# Fitting a helical minibinder to biotin carboxyl carrier protein

Exposed nonpolar side chains are awkward things to grip. A binder has to shield them from water with a closely matching shape, while leaving nearby charges and backbone groups either solvated or paired. That was the problem posed by this site on the bacterial biotin carboxyl carrier protein of acetyl-CoA carboxylase, a surface of strands and loops where hydrophobic and charged residues lie side by side.

Target sequence: MVVAQTPGGMLVPVAPTAPGAAAPPKTHLVDIKSPMVGTFYSAPEPGADPYVKAGSRVAAGQVVCIIEAMKIMNEIEAEVAGLVREVCVENAQPVEFGQPLFRVDPHA

The starting design was a 93-residue minibinder of three helices, the first two facing the target.

Starting sequence: SSELEREYTEFFQRLDAIYEEAEKIVPEEELKEFRKEIKEEFNRLARIMMELLRIGGEDEERRKKLLEENKKLRAEILEKAEELLEEYRRRRQ

Predicted complex (target, then binder):
Amino acid sequence: MVVAQTPGGMLVPVAPTAPGAAAPPKTHLVDIKSPMVGTFYSAPEPGADPYVKAGSRVAAGQVVCIIEAMKIMNEIEAEVAGLVREVCVENAQPVEFGQPLFRVDPHA
Amino acid sequence: SSELEREYTEFFQRLDAIYEEAEKIVPEEELKEFRKEIKEEFNRLARIMMELLRIGGEDEERRKKLLEENKKLRAEILEKAEELLEEYRRRRQ
């Protein structure tokens, strides 16, 4: 016996909703890049909360991470204000000169 | 540029090598004072590097001045590191 499917589960057709969450255009995101080779730390000391995370608002001049080289802790300041969209490096990972550390949306 | 990136990488490689040798013979308290002494130079170097990355080639006069200051700071930091190491090598003759 073949079980017939009924059309009773059909809903009123709706127009597709326009996608509301496209990635920001490239011209809107600004990278904060590492000015040096070293080890990235997201927080001022072990166990502390990170300086920033995705969703944080930053001001120009605000410390956002530390890059340690030769046991010298270099506080890295944001040179652009805006909303942090991405933290590109995990805590305690090595970074190279020019490596993106954060992506910031200055128009958000 | 790629030239700035190479020079900067070589600077850190050289400085790290000097510092690793210093760690073997320089007392920790003197290493701590050395790190304190050069911390301001490191902070200034980092700010210059960030500005260079930001402007790229858009302001040639400013870029040239920043490159010269970057080179001077790198040389000063290396000189201080080398002097520290040499001082303690003499003490261990």
């Amino acid at each position: 016996m073949v079980v017939a499917q009924t059309p009773g589960g059909m809903l009123v057709p709706v127009a597709p909703t326009a996608p509301g969450a496209a990635a920001p255009p490239k011209t809107h995101l600004v990278d904060i890049k590492s000015p040096m080779v070293g080890t990235f730390y997201s927080a001022p000391e072990p166990g502390a909360d990170p300086y920033v995370k995705a969703g944080s608002r930053v001001a120009a001049g605000q410390v956002v991470c530390i890059i340690e080289a030769m046991k010298i802790m270099n506080e890295i300041e944001a040179e652009v204000a805006g909303l942090v969209r991405e933290v590109c490096v995990e805590n305690a990972q090595p970074v190279e000169f020019g490596q993106p550390l954060f992506r910031v949306d200055p128009h958000a | 540029s790629s030239e700035l990136e190479r020079e900067y990488t070589e600077f850190f490689q050289r400085l790290d090598a000097i510092y690793e040798e210093a760690e073997k013979i320089v007392p920790e308290e003197e290493l701590k004072e050395f790190r304190k002494e050069i911390k301001e130079e490191f902070n200034r170097l980092a700010r210059i590097m960030m500005e260079l990355l930001r402007i790229g080639g858009e302001d040639e006069e400013r870029r040239k001045k920043l490159l010269e200051e970057n080179k001077k700071l790198r040389a000063e930091i290396l000189e201080k590191a080398e002097e520290l190491l040499e001082e303690y090598r003499r003490r261990r003759q």

All structures here were computed, and whether a change raised or lowered binding was a prediction that no experiment checked. Each step altered the best design so far, called the incumbent, and was judged against it.

## 1. Arg54Ile

Arg54, on the binder's second helix, only grazed the target's Glu79. Replacing it with isoleucine left predicted affinity essentially unchanged, and the starting design remained the incumbent. Ile54 rested against Glu79, but a hydrocarbon has little to offer a carboxylate, which may be why the closer contact earned nothing.

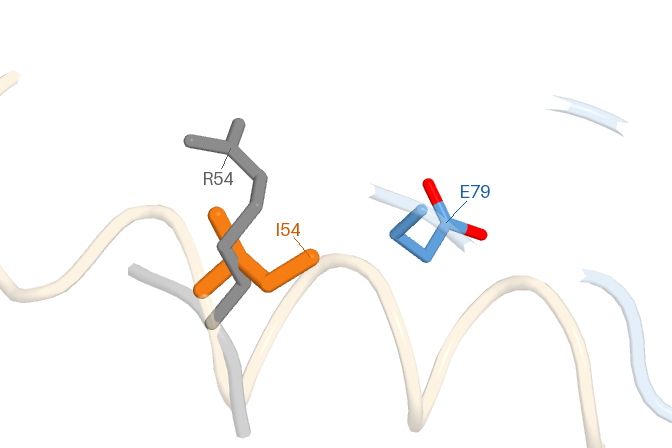
Arg54Ile is shown beside target Glu79, with the old side chain in gray, the new one in orange and the target residue in blue. Throughout, dashed lines are the polar contacts of just the one model drawn; the discussion ignores those that don't recur across predictions.

## 2. Ala46Ile

Ala46, also on helix 2, touched only the target's Pro35. Isoleucine here was expected to help, and the change was kept. The larger side chain held on to Pro35 and reached target Met36 and Asn74 as well. Neighboring contacts shifted too: binder Phe12 and Phe42 picked up target Met70, while binder Ile38 and Phe42 let go of target Ile72. Most likely alanine had left a space that a branched nonpolar group could fill.

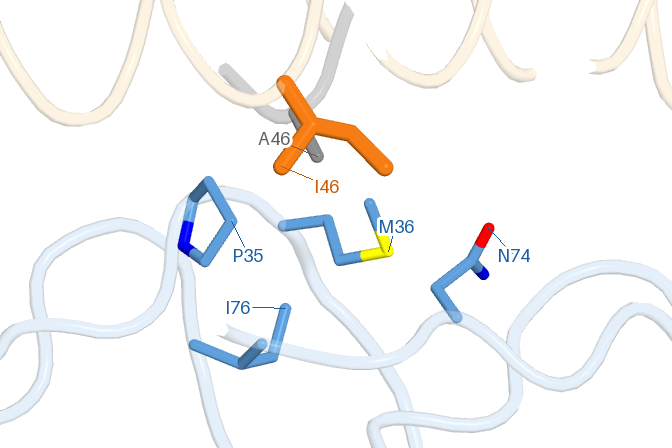
Ala46Ile is shown with target Pro35, Met36, Asn74 and Ile76.

## 3. Met49Ile and Leu53Phe

Two helix 2 residues changed together. Met49 lay against target Pro35 and Phe97, and Leu53 against target Lys33, Phe97 and Gly98. The double variant was predicted to bind more tightly and became the incumbent.

Ile49 kept methionine's partners, while Phe53 added target Ser34 and Pro35 to those of leucine. A flat ring may have covered this stretch more fully, and isoleucine has less flexibility to lose on binding than methionine. Neither change was tried alone, so the credit belonged to the pair.

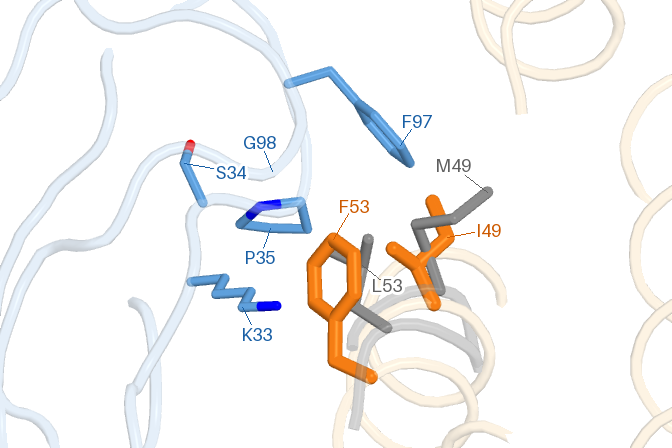
Leu53Phe and Met49Ile appear with target Lys33, Ser34, Pro35, Phe97 and Gly98.

## 4. Tyr19Phe

On helix 1, Tyr19 leaned on target Met70 and Ile72. Removing its hydroxyl was predicted to be tolerated but brought no advantage, so tyrosine stayed. Phe19 touched the same two residues, suggesting that the hydroxyl contributed little to this nonpolar contact.

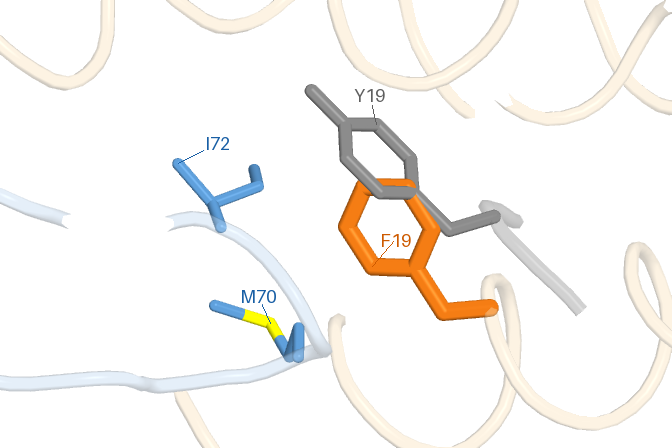
Tyr19Phe is shown next to target Met70 and Ile72.

## 5. Met50Ile

In the incumbent, Met50 of helix 2 sat against target Pro35. With isoleucine in its place, predicted affinity fell sharply, and the change was dropped. Ile50 contacted target Glu79 and no longer Pro35. Methionine's long, flexible chain could probably reach the proline ring where a shorter, branched one could not, so a nonpolar partner was traded for a charged one.

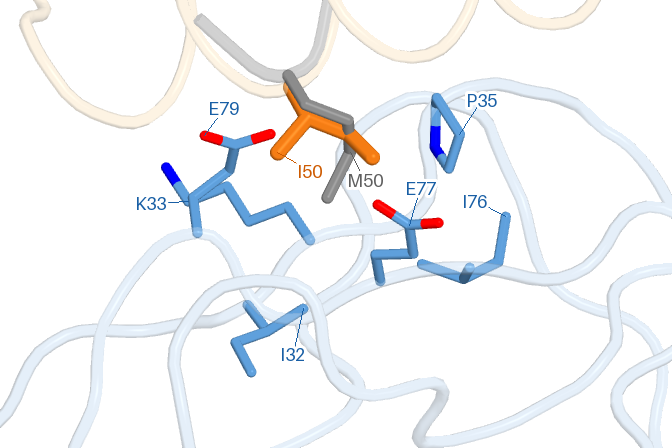
Met50Ile is shown among target Ile32, Lys33, Pro35, Ile76, Glu77 and Glu79.

## 6. Phe53Trp

Binder Phe53 spanned target Lys33, Ser34, Pro35, Phe97 and Gly98. Enlarging it to tryptophan produced a large predicted loss, and phenylalanine was retained. Trp53 touched the same residues, but binder Ile46 lost target Asn74. The bulkier indole may have nudged helix 2 out of its best fit, though the contacts alone hardly explained a loss of this size.

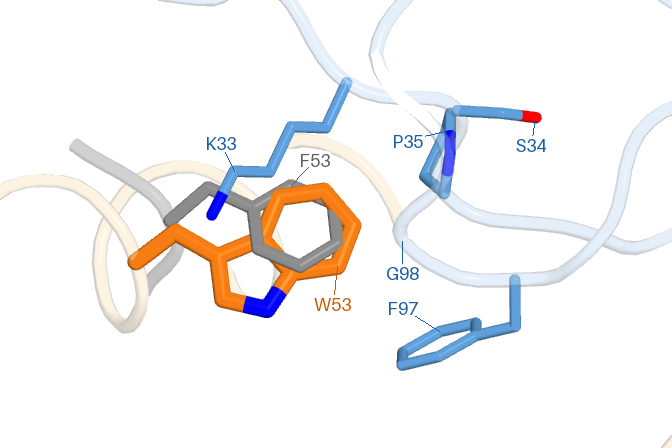
Phe53Trp appears with target Lys33, Ser34, Pro35, Phe97 and Gly98.

## 7. Ile49Tyr

Binder Ile49 bridged target Pro35 and Phe97. Tyrosine at this position was predicted to be severely damaging and was not adopted. Tyr49 kept both partners, yet the far end of the interface rearranged. Binder Phe12, Tyr19 and Glu23 lost their packing against target Met70, Ile72 and Lys71, respectively, and binder Arg35 came close to the like charge of Lys71. One reading was that the long ring did not fit and shifted the binder on the target.

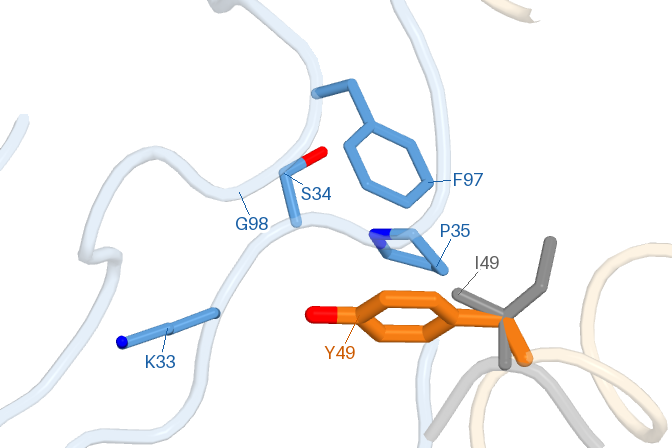
Ile49Tyr is shown with target Lys33, Ser34, Pro35, Phe97 and Gly98.

## 8. Phe12Trp

Phe12 projected from helix 1 onto target Met36 and Met70. Predicted affinity rose with tryptophan, which was carried forward. Trp12 contacted target Met36 and Ala69. Elsewhere binder Leu4 gained target Phe97 and binder Ile38 regained target Ile72, although some other contacts lapsed. There seemed to be room between these two target loops for a broader ring to bury more surface.

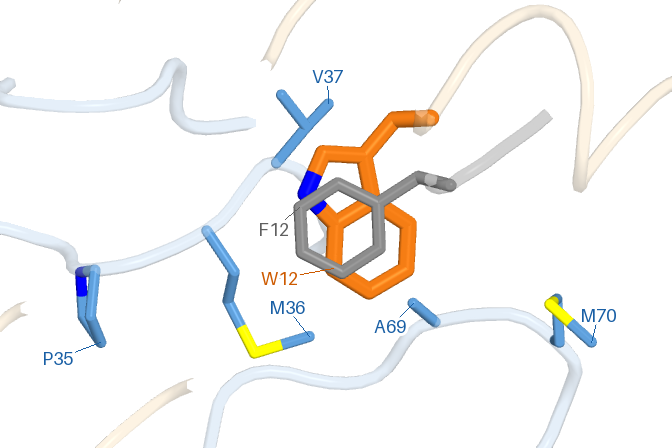
Phe12Trp is shown among target Pro35, Met36, Val37, Ala69 and Met70.

## 9. Asn43Tyr

Asn43 on helix 2 made only glancing contact with target Asn74. The change to tyrosine was predicted to be neutral, and the incumbent stood. Tyr43 merely brushed target Glu77, so its ring apparently found no surface worth covering.

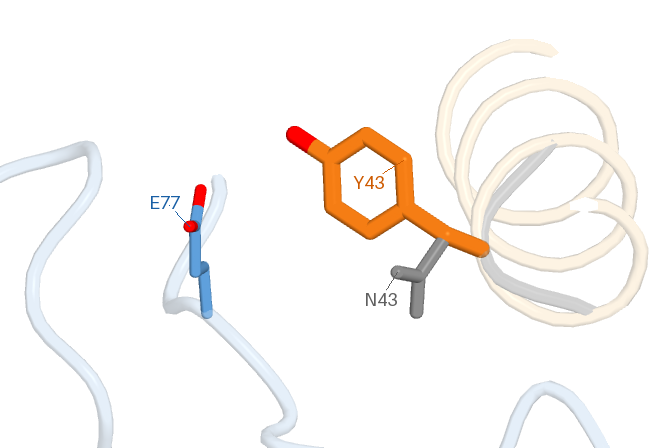
Asn43Tyr is shown near target Glu77, with the old binder laid onto the new pose.

## 10. Leu15Lys and Arg35Leu

Leu15 on helix 1 rested on target Met70, and Arg35 on helix 2 lay along target Lys71 and Ile72. Changing them to lysine and leucine was expected to hurt badly, and both changes were discarded.

Lys15 still touched Met70, whereas Leu35 kept only Ile72, a target residue that binder Ile38 and Lys39 no longer packed against. Placing a charge beside methionine could have been costly, as could thinning the cover over Ile72. This step could not separate the two effects.

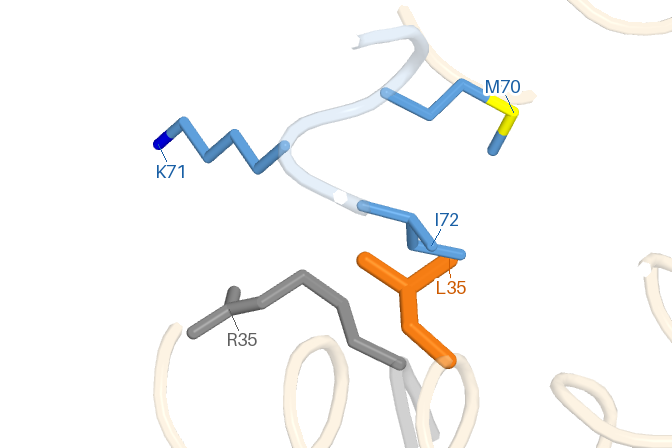
Arg35Leu appears with target Met70, Lys71 and Ile72.

## 11. Arg91Leu

Arg91, on helix 3, had no lasting contact with the target. Leucine made no appreciable difference to predicted binding and was not kept. It too stayed clear of the target, presumably leaving the interface indifferent to the lost charge.

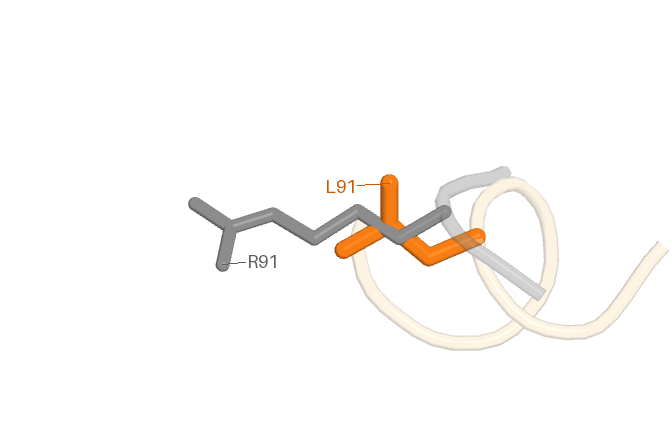
Arg91Leu is shown with the old binder laid onto the new pose and no target residue near enough to draw.

## 12. Ile46Ala

By now binder Ile46 touched target Pro35, Met36, Asn74 and Ile76. Returned to the original alanine, the design was predicted to bind more weakly, so isoleucine stayed. Ala46 reached only Pro35, and a new contact between binder Met50 and target Ile76 evidently did not compensate. Together with step 2, this supported the idea that nonpolar bulk at position 46 filled a gap.

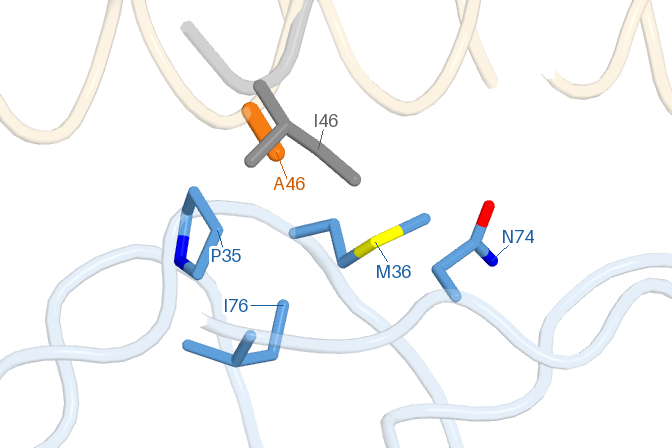
Ile46Ala is shown with target Pro35, Met36, Asn74 and Ile76.

## 13. Tyr8Trp and Ile46Asp

Tyr8 on helix 1, which touched target Phe97, became tryptophan, while binder Ile46, seated among target Pro35, Met36, Asn74 and Ile76, became aspartate. The predicted loss was large, and the incumbent was unchanged.

The variant could not be placed reliably on the target, so there were no new contacts to interpret. Burying a carboxylate in the largely nonpolar space at position 46 was a plausible cause, but a contribution from Trp8 could not be excluded.

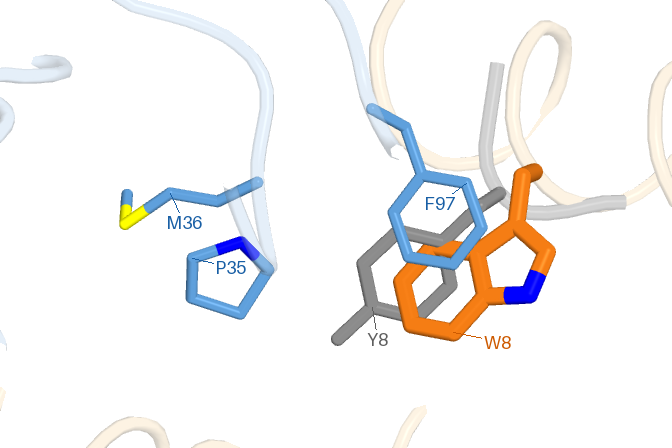
Tyr8Trp is shown with target Pro35, Met36 and Phe97, the variant laid onto the earlier design's pose.

## 14. Leu15Gly and Phe34Tyr

Binder Leu15 lay against target Met70, which Phe34 on helix 2 only skimmed. The combination of Gly15 and Tyr34 was predicted to be damaging and was set aside. Both new residues scarcely reached Met70, although binder Trp12 now contacted it. Glycine removes a packing side chain and tends to destabilize helices, which made it the likelier culprit, but it was not tested alone.

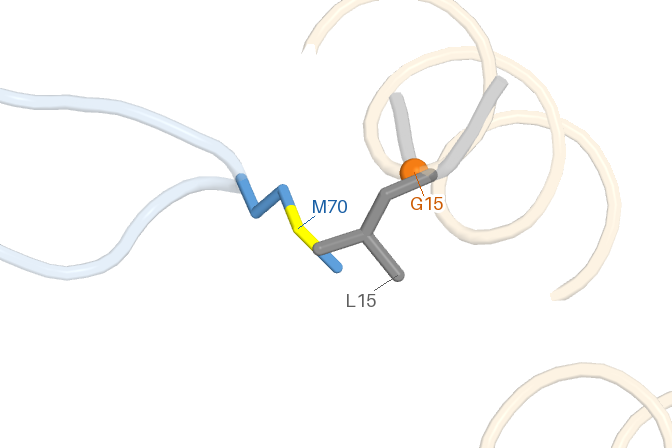
Leu15Gly appears beside target Met70, with the old binder laid onto the new pose.

## 15. Tyr19Ile

At this stage binder Tyr19 contacted only target Met70. Predicted affinity held level with isoleucine, and tyrosine again remained. Ile19 preserved the contact, while binder Arg35 gained a hydrogen bond to the Met70 backbone but also approached the positive charge of target Lys71. Taken with step 4, this suggested that position 19 could be served by several sizeable hydrophobic side chains, aromatic or not.

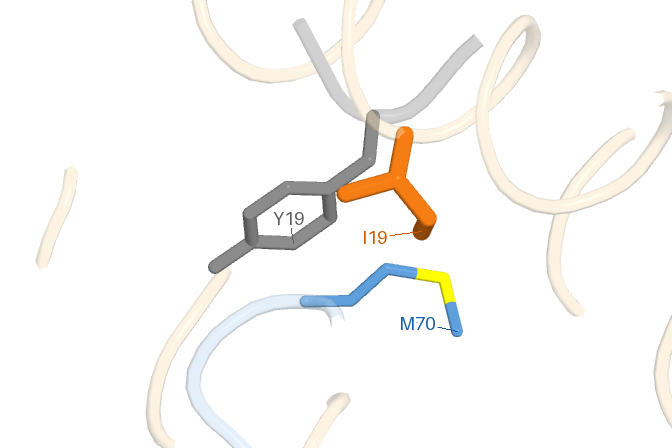
Tyr19Ile is shown against target Met70.

## 16. Asp16Ile and Glu86Ala

Asp16 on helix 1 was just within reach of target Met70, and Glu86 on helix 3 had no persistent target contact. Exchanging them for isoleucine and alanine gave a predicted gain, and both entered the incumbent.

Ile16 settled onto target Val37, while Ala86 remained out of contact. Binder Trp12 gained a hydrogen bond to the backbone of target Pro35, as binder Lys39 lost one to the backbone of target Met73. The new hydrophobic pairing offered the simplest explanation, though alanine might also have helped by favoring the helix.

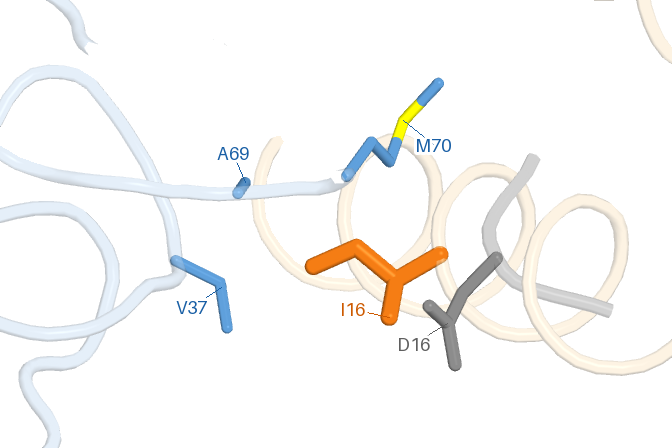
Asp16Ile is shown with target Val37, Ala69 and Met70.

## 17. Tyr8Asn

Binder Tyr8 still lay against target Phe97, though it no longer made its original hydrogen bond to the backbone of target Pro35. Asparagine was predicted to be advantageous and was kept.

Asn8 maintained the Phe97 contact, and binder Leu4 joined it there. Binder Lys39 recovered target Ile72 and its bond to the Met73 backbone, while target Pro35 lost its hydrogen bond from binder Trp12 and its contact with binder Phe53. A smaller residue may have let helix 1 settle more comfortably, but these mixed exchanges gave no clear cause.

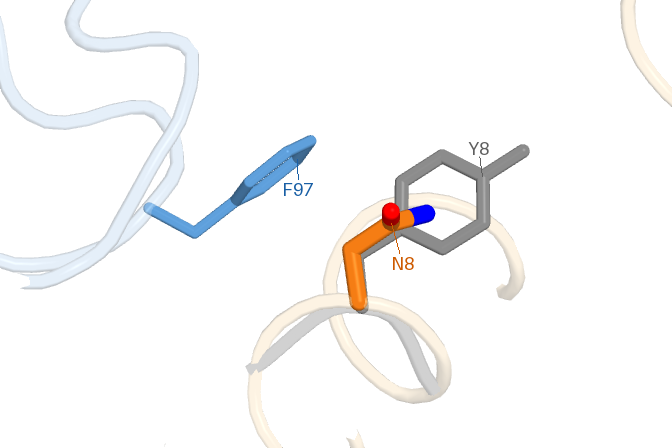
Tyr8Asn appears next to target Phe97.

## The resulting design

The best design overall came from step 17 and carried Tyr8Asn, Phe12Trp, Asp16Ile, Ala46Ile, Met49Ile, Leu53Phe and Glu86Ala. It was predicted to bind far more tightly than the starting design, and its interface was modelled with confidence.

Final sequence: SSELERENTEFWQRLIAIYEEAEKIVPEEELKEFRKEIKEEFNRLIRIIMELFRIGGEDEERRKKLLEENKKLRAEILEKAEELLAEYRRRRQ

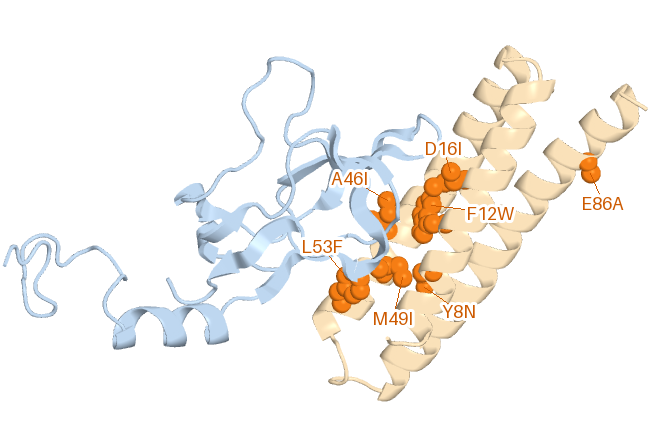
The whole final complex is shown with the target in pale blue, the binder in pale orange and the side chains that differ from the start as orange spheres.

## What this target wanted from a binder

The predictions favored closely fitted nonpolar cover around target Pro35 and Phe97. On binder helix 2, that meant isoleucine at 46, a flexible methionine at 50, and isoleucine at 49 paired with phenylalanine at 53. On helix 1, they favored tryptophan at 12 over target Met36 and the smaller asparagine over tyrosine at 8. With evidence only from paired changes, they also favored aliphatic residues at 15 and 16, facing target Met70 and Val37.

Binder position 19 accepted tyrosine, phenylalanine or isoleucine. Nearby, the final model had a salt bridge from binder Glu23 to target Lys71 and a hydrogen bond from binder Lys39 to the backbone of target Met73, neither tested directly. Added hydrophobic surface at binder positions 43, 54 and 91 brought no predicted benefit.

The predictions argued against oversized rings at binder positions 49 and 53, a shorter branched chain at 50 and alanine at 46. More tentatively, they disfavored a charge at 15 or 46 and glycine at 15.